Interviewer: How does a binder grip a site that mixes acidic side chains, exposed backbone and small hydrophobic patches? That is the problem posed by osmotically inducible protein C from Bacteroidota.

The target sequence is: MSDLLFTVAGENTSATHFIGNTRQFSLIVDEPEGLGGTDEGPNPVEYILAGLAGCTNVIGHIVAKELGFTIKKLKIEVSGELNPQRFLGVSQEERAGFKSISLNLIPETDASVKTLTKWLQIVEDRCPVSDTIQNKTPLKISLQKEYSFQ

The starting 75-residue minibinder is: GAHARLVRAFRDYLARLRALRRRLDAEGSNDEALINRRAPELMLALPAGFAEDDLRRFRRRDPYFDFFYREAMRQ

Structure prediction before any mutation:
């Protein structure tokens, strides 16, 4: 096997509250109170945006170093738009996922605009989260029923 | 408080929309236009019971409420 494997496994504590584990870390995934959640963590789609922002930061600094400049501070703004009605069971008109995702990179640096333009192209090409979002990534779903013995 | 009342009002709003969807499904209807008409009507009735600052604060905390609120105000 030549690929690196990442995993997340977890269990719900309520219909909206989920505790995920990856390596030594724990994650709380929830929903706002209006949906019946406890608002104790970001919701599932917010984690997608957070993953994109974090990946962009990591790749951004790696590529900057390769191109010979330093980023003193990197602000990243990510947003996404979706229609929640299919998810909520209200409408079947639109698909459930993000229609668009916008990424705004605000580097504090002495690098020229020409250098930053080259930097951006490489960052977009090498970010695994951006690539996963922008391409058809196969998704296989399996079901195993848990039986109660009590 | 106003926050707790808004949570309950929005949960009721969603419950009404889901009930409408269930009724359409039971009838074999795909009348999305009815959903699109009733959603703003139900949302526009909600703000009358709340101060503007409370609504603004709730919109910042709950993106689902903000979505339906903005859609209704777009009319």
């Amino acid at each position: 096997m030549s690929d690196l494997l990442f995993t997340v496994a977890g269990e719900n504590t309520s219909a909206t509250h989920f505790i995920g584990n990856t390596r030594q870390f724990s994650l709380i995934v929830d929903e706002p109170e209006g949906l019946g959640g406890t608002d104790e963590g970001p919701n599932p789609v917010e984690y997608i945006l957070a993953g994109l922002a974090g990946c962009t930061n990591v790749i951004g600094h790696i590529v900057a170093k390769e191109l010979g400049f330093t980023i003193k501070k990197l602000k990243i703004e990510v947003s996404g738009e979706l229609n929640p009605q299919r998810f909520l069971g209200v409408s079947q008109e639109e698909r459930a996922g993000f229609k668009s995702i916008s990424l705004n990179l605000i580097p504090e640096t002495d690098a020229s605009v020409k250098t930053l333009t080259k930097w951006l192209q490489i960052v977009e090409d090498r970010c695994p989260v951006s690539d996963t979002i922008q391409n058809k990534t196969p998704l296989k779903i399996s079901l195993q029923k848990e039986y109660s013995f009590q | 408080g106003a926050h707790a009342r808004l949570v309950r009002a929005f949960r009721d709003y969603l419950a009404r929309l889901r009930a409408l969807r269930r009724r359409l499904d039971a009838e074999g209807s795909n009348d999305e236009a009815l959903i699109n008409r009733r959603a703003p009507e139900l949302m526009l009735a909600l703000p009358a019971g709340f101060a503007e600052d409370d609504l603004r604060r709730f919109r910042r905390r709950d993106p689902y409420f903000d979505f339906f609120y903005r859609e209704a105000m777009r009319q």

Designer: It has to combine hydrogen bonds with close nonpolar contact. Every structure and outcome here comes from computational prediction, and none is confirmed by experiment. Each design is made from the best so far, the incumbent, and compared with it.

Interviewer: Take the binder replacements R18I, N36H and F67I. R18 hydrogen-bonds to the backbone of target L88, N36 bonds to target E93, and F67 rests on target N83 and P84.

Designer: Together they are expected to hurt badly, leaving no reliable pose. Isoleucine supplies neither arginine's hydrogen bond nor a flat ring, but the blame cannot be divided.

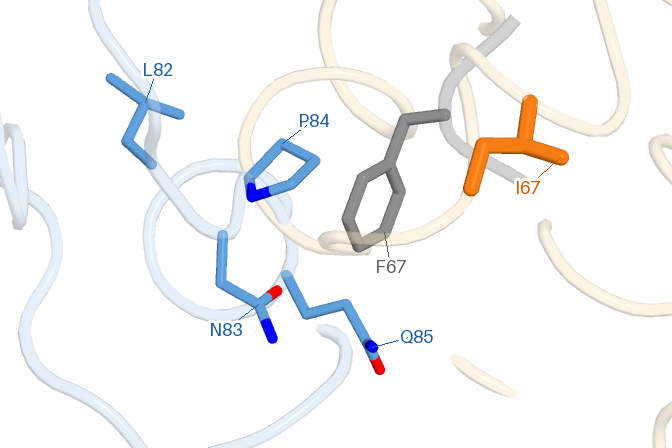
F67I overlaid on the earlier pose near target N83 and P84, with the old side chain gray, the new one orange and target residues blue. Here and below, any dashes link polar atoms that lie close in one sampled model; the text counts only contacts that most of the models share.

Interviewer: What about F10M, I35T and Y64N? F10 covers target G34, and I35 grazes target Q85 and V90. Y64 nestles against target P32, L35, P84 and F87 and hydrogen-bonds to N43.

Designer: This is a far poorer predicted binder, with an uncertain position. Losing aromatic surface is a plausible cause, though no replacement is isolated.

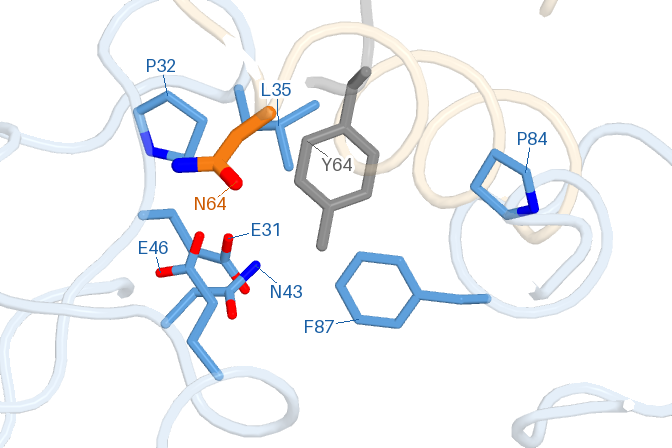
Y64N overlaid on the earlier pose near target P32, N43 and F87.

Interviewer: And L17I, Y64L and F68S? Besides Y64's contacts, L17 touches target V90, and F68 lies against target Q85 and L88.

Designer: The design comes out far behind in the prediction, without a convincing placement. The smaller side chains may leave the hydrophobic patch poorly covered.

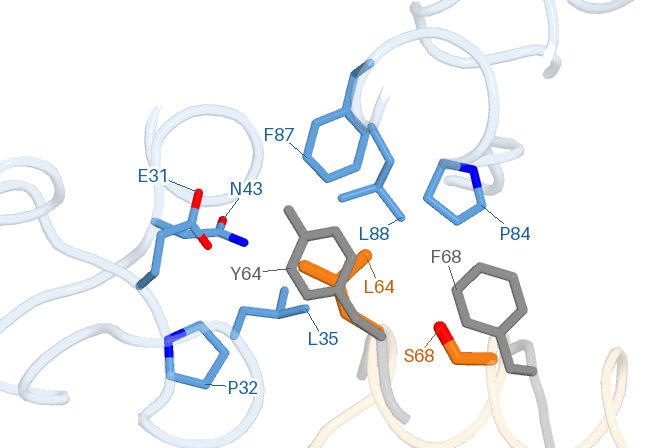
Y64L and F68S near target P84, F87 and L88.

Interviewer: Consider E32T alone. Binder E32 hydrogen-bonds to target S91 and the Q92 backbone, and lies against S91 and the similarly charged E93.

Designer: It is expected to reduce affinity. Threonine touches and bonds to target E93, but loses S91 and Q92. Reaching along that loop apparently matters more than relieving repulsion.

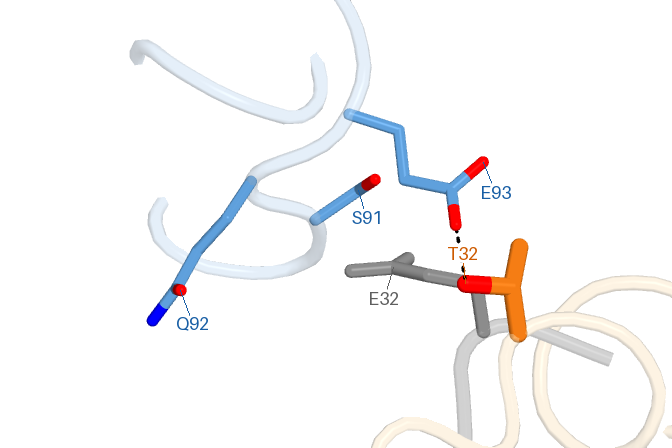
E32T beside target S91, Q92 and E93.

Interviewer: E32R puts a positive charge in place of that same glutamate, near target E93.

Designer: That is computed to be highly unfavorable, and no dependable pose emerges. Arginine could pair with E93 in principle, but it probably cannot reproduce the hydrogen bonds that glutamate accepts.

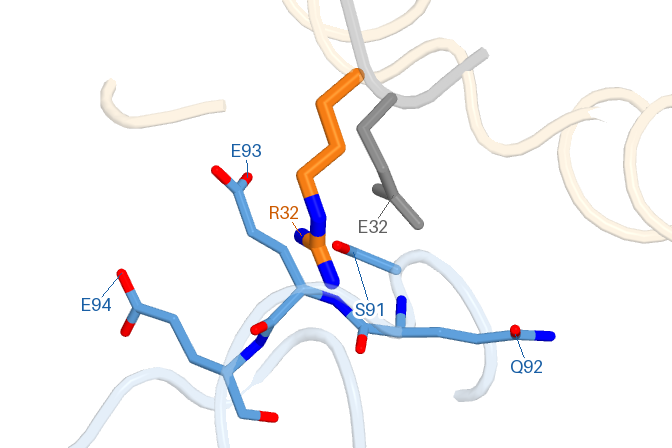
E32R overlaid on the earlier pose near target S91, Q92 and E93.

Interviewer: What does D62V do? D62, in a binder loop, touches target P32 and bonds to the G34 backbone.

Designer: Expect it to hurt greatly: the prediction cannot place the binder with confidence. Valine has no carboxylate to accept a backbone hydrogen bond, which is the likely cost.

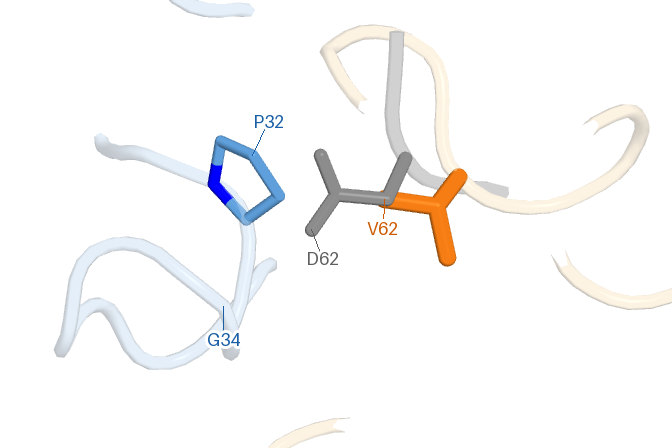
D62V overlaid on the earlier pose near target P32 and G34.

Interviewer: Now R18I, R21T and F68V. The arginines bond to the backbones of target L88 and V90 respectively, R21 also leans on V90, and F68 covers target Q85 and L88.

Designer: Affinity is expected to fall sharply, and the pose is unresolved. Short, branched side chains presumably cannot span the same distances, though their separate effects are unknown.

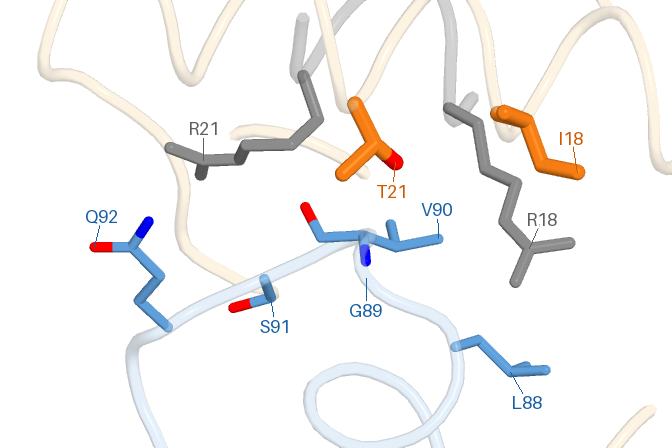
R21T and R18I overlaid on the earlier pose near target L88 and V90.

Interviewer: How about N30V, F67D and F68Q? N30 skims target Q92, while the phenylalanines cover target N83, P84, Q85 and L88.

Designer: In the prediction this falls far behind, with no trustworthy arrangement. Polar groups may be poor partners for target proline and leucine. The starting design remains the incumbent.

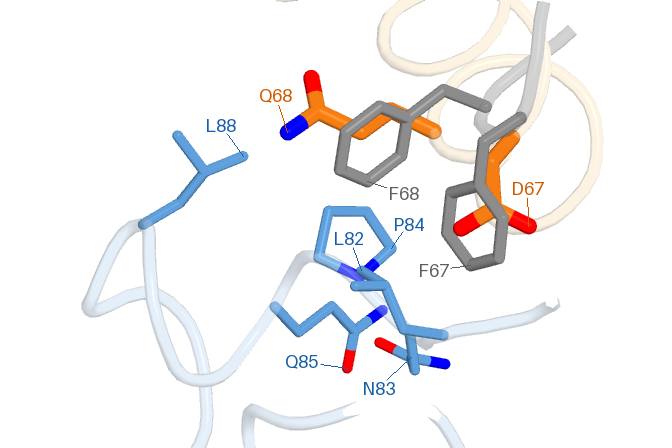
F67D and F68Q near target N83, P84, Q85 and L88.

Interviewer: F67W changes the ring that rests on target N83 and P84.

Designer: It is expected to enhance affinity and becomes the incumbent. Tryptophan keeps those contacts and extends to target Q85, so its broader face probably covers more of this surface.

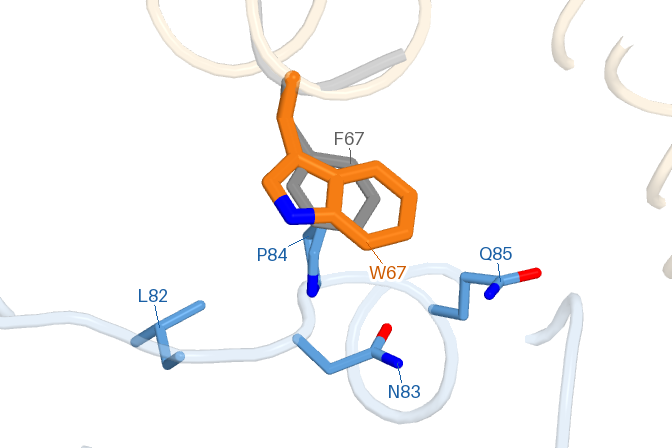
F67W beside target N83, P84 and Q85.

Interviewer: And L14F? L14 only brushes target G34, L35 and L88.

Designer: That makes a poorer predicted binder. Phenylalanine does settle against target L35 and L88, so the contacts do not explain the loss.

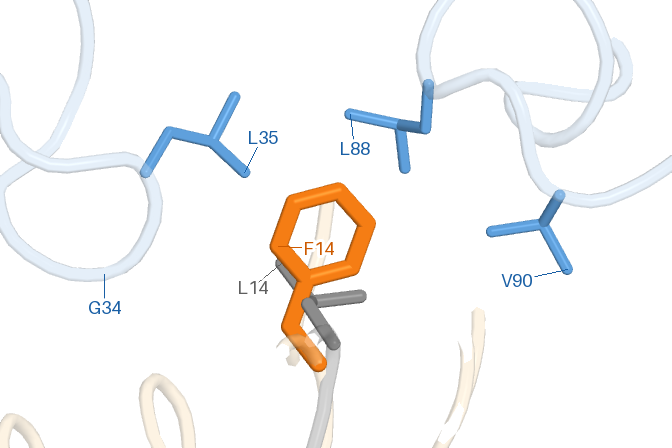
L14F beside target G34, L35 and L88.

Interviewer: Y64M replaces the tyrosine that touches target P32, L35, P84 and F87 and bonds to N43.

Designer: It is computed to be unfavorable. Methionine keeps target P84 and F87 and adds L88, while binder F68 picks up P84. But P32, L35 and N43 are lost, suggesting that a flexible chain cannot bridge the site as tyrosine does.

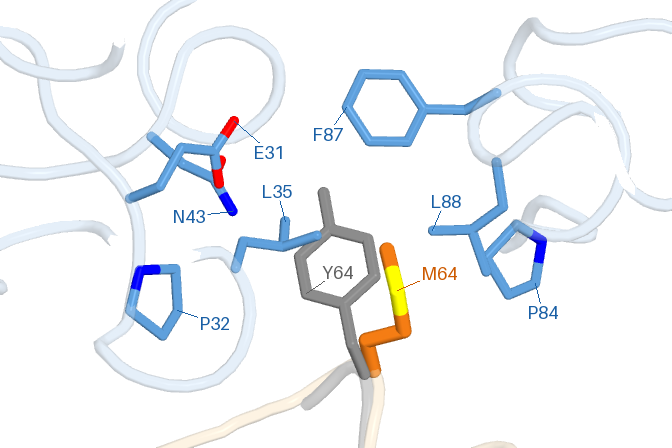
Y64M among target P32, L35, P84 and F87.

Interviewer: D62E lengthens the acid that meets target P32 and the G34 backbone.

Designer: This comes out ahead in the prediction and is carried forward alongside W67. Glutamate keeps both contacts and also bonds to the backbone of target E33. The extra reach seems to outweigh the nearby negative charge on E33.

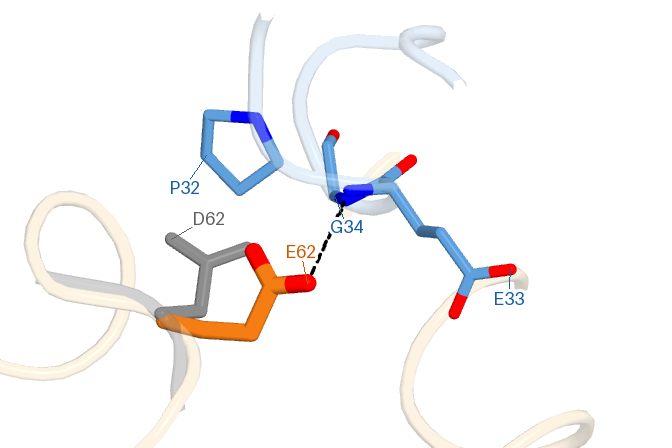
D62E beside target P32, E33 and G34.

Interviewer: What of H3R, A26E and N36D? H3 hydrogen-bonds to target E33, A26 has no lasting contact, and N36 now only grazes target E93.

Designer: The combination is expected to hurt substantially. R3 forms a salt bridge with target E33 and binder I35 settles on target V90, but binder E62 loses its bond to the E33 backbone. Neither new acid makes steady contact. The lost bond may contribute, but the cause is not isolated.

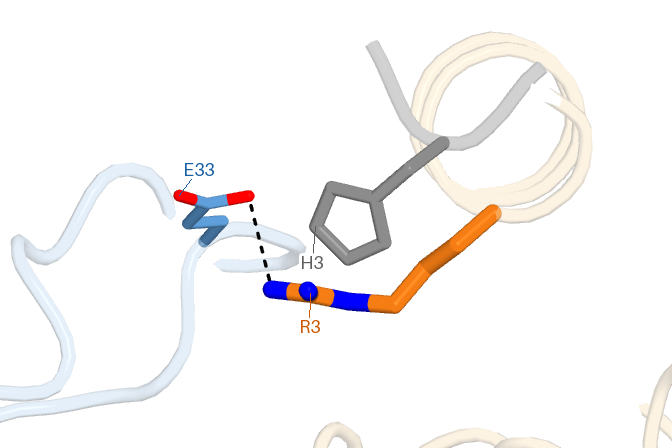
H3R beside target E33.

Interviewer: I35Y enlarges a residue in faint contact with target Q85 and V90.

Designer: Predicted affinity is essentially unchanged, so the incumbent stays. Tyrosine lies against both and bonds to Q85, while binder E32 loses its hold on target S91 and Q92. The gain and loss may cancel.

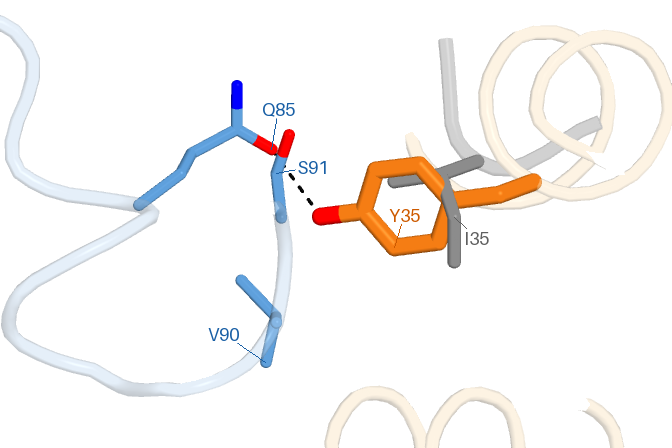
I35Y beside target Q85, V90 and S91.

Interviewer: And F10I, where the ring covers target G34?

Designer: A much poorer predicted binder results, with no clear pose. Glycine leaves the backbone exposed, and a flat ring probably fits over it better than a branched chain. F10 may also support the binder's fold.

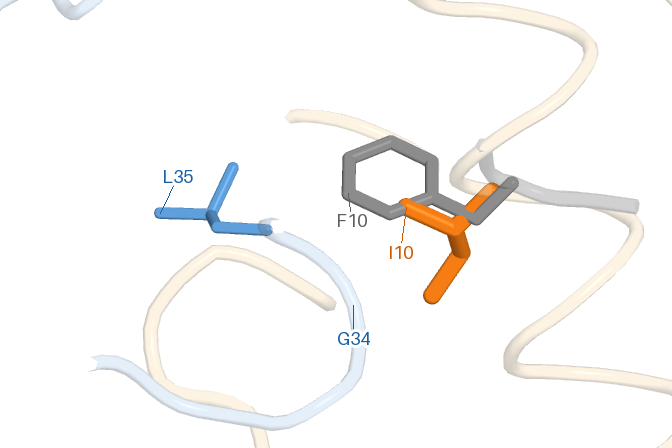
F10I beside target G34 and L35.

Interviewer: R16E, P40G and E71T all replace residues without sustained target contact.

Designer: The set is computed to be favorable and joins the incumbent. The new residues make no sustained contact either, so the interface offers no explanation. Altered charge or helix geometry might contribute, but none can be credited individually.

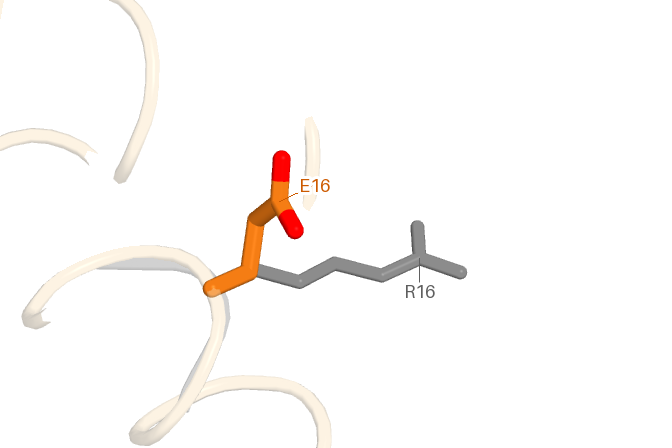
R16E, with no target residue close enough to be drawn.

Interviewer: Take E32D, R61F and Y64F. E32 holds target S91, Q92 and E93, R61 now skims target P32, and Y64 spans the hydrophobic patch and bonds to target N43.

Designer: They are expected to reduce affinity. D32 still bonds to target S91 but trades the Q92 backbone for that of E93. F61 still only skims target P32, and F64 keeps the nonpolar contacts but loses target N43. Either hydrogen-bond change could be responsible.

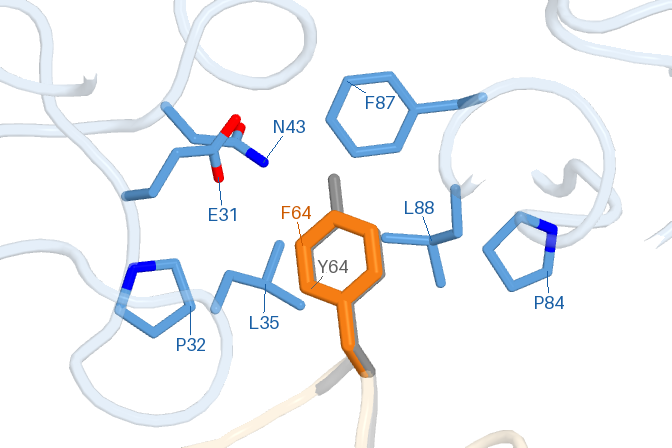
Y64F among target P32, L35, N43 and F87.

Interviewer: What about F10P, L14Q and E62T? F10 covers target G34, L14 brushes target G34, L35 and L88, and E62 touches target P32 and bonds to the E33 and G34 backbones.

Designer: The prediction puts this far behind and cannot settle on a pose. Proline may disrupt the first helix, and threonine lacks glutamate's reach and charge, but the effects are inseparable.

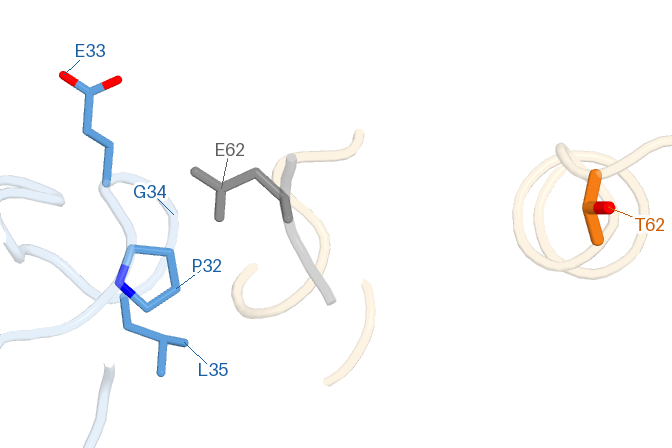
E62T overlaid on the earlier pose near target P32, E33 and G34.

Interviewer: Which design is best overall?

Designer: The one carrying R16E, P40G, D62E, F67W and E71T. It is a far better predicted binder than the start, with a confidently modelled interface.

Its sequence is: GAHARLVRAFRDYLAELRALRRRLDAEGSNDEALINRRAGELMLALPAGFAEDDLRRFRRREPYFDWFYRTAMRQ

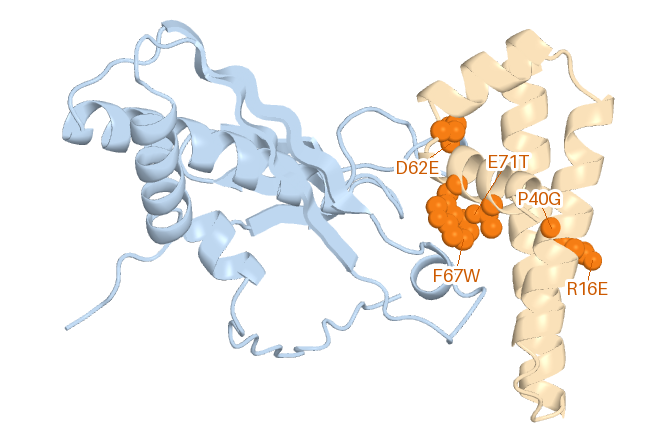
The final complex, with the target pale blue, the binder pale orange and the side chains that differ from the start as orange spheres.

Interviewer: So what does this target want from a binder?

Designer: The predictions favor aromatic faces: binder F10 over target G34, Y64 across target P32, L35, P84 and F87 with its hydroxyl at N43, and W67 over target N83 to Q85. They also favor glutamates at binder positions 32 and 62, whose reach and hydrogen bonds appear to suit the target's S91 and Q92 and its E33 and G34 backbone, despite neighboring acids.

Binder H3, V7 and R11 meet target E33, while L17, R18, R21 and F68 hold the stretch from target Q85 to V90. None of these is varied alone, so their individual importance is less certain.

The predictions argue against swapping the interface rings for smaller or nonaromatic side chains, removing those carboxylates, or choosing arginine merely because a target acid is nearby. Nor does added bulk reliably pay: at binder position 14 it is computed to hurt, and at 35 it gains contacts while a neighbor loses its own.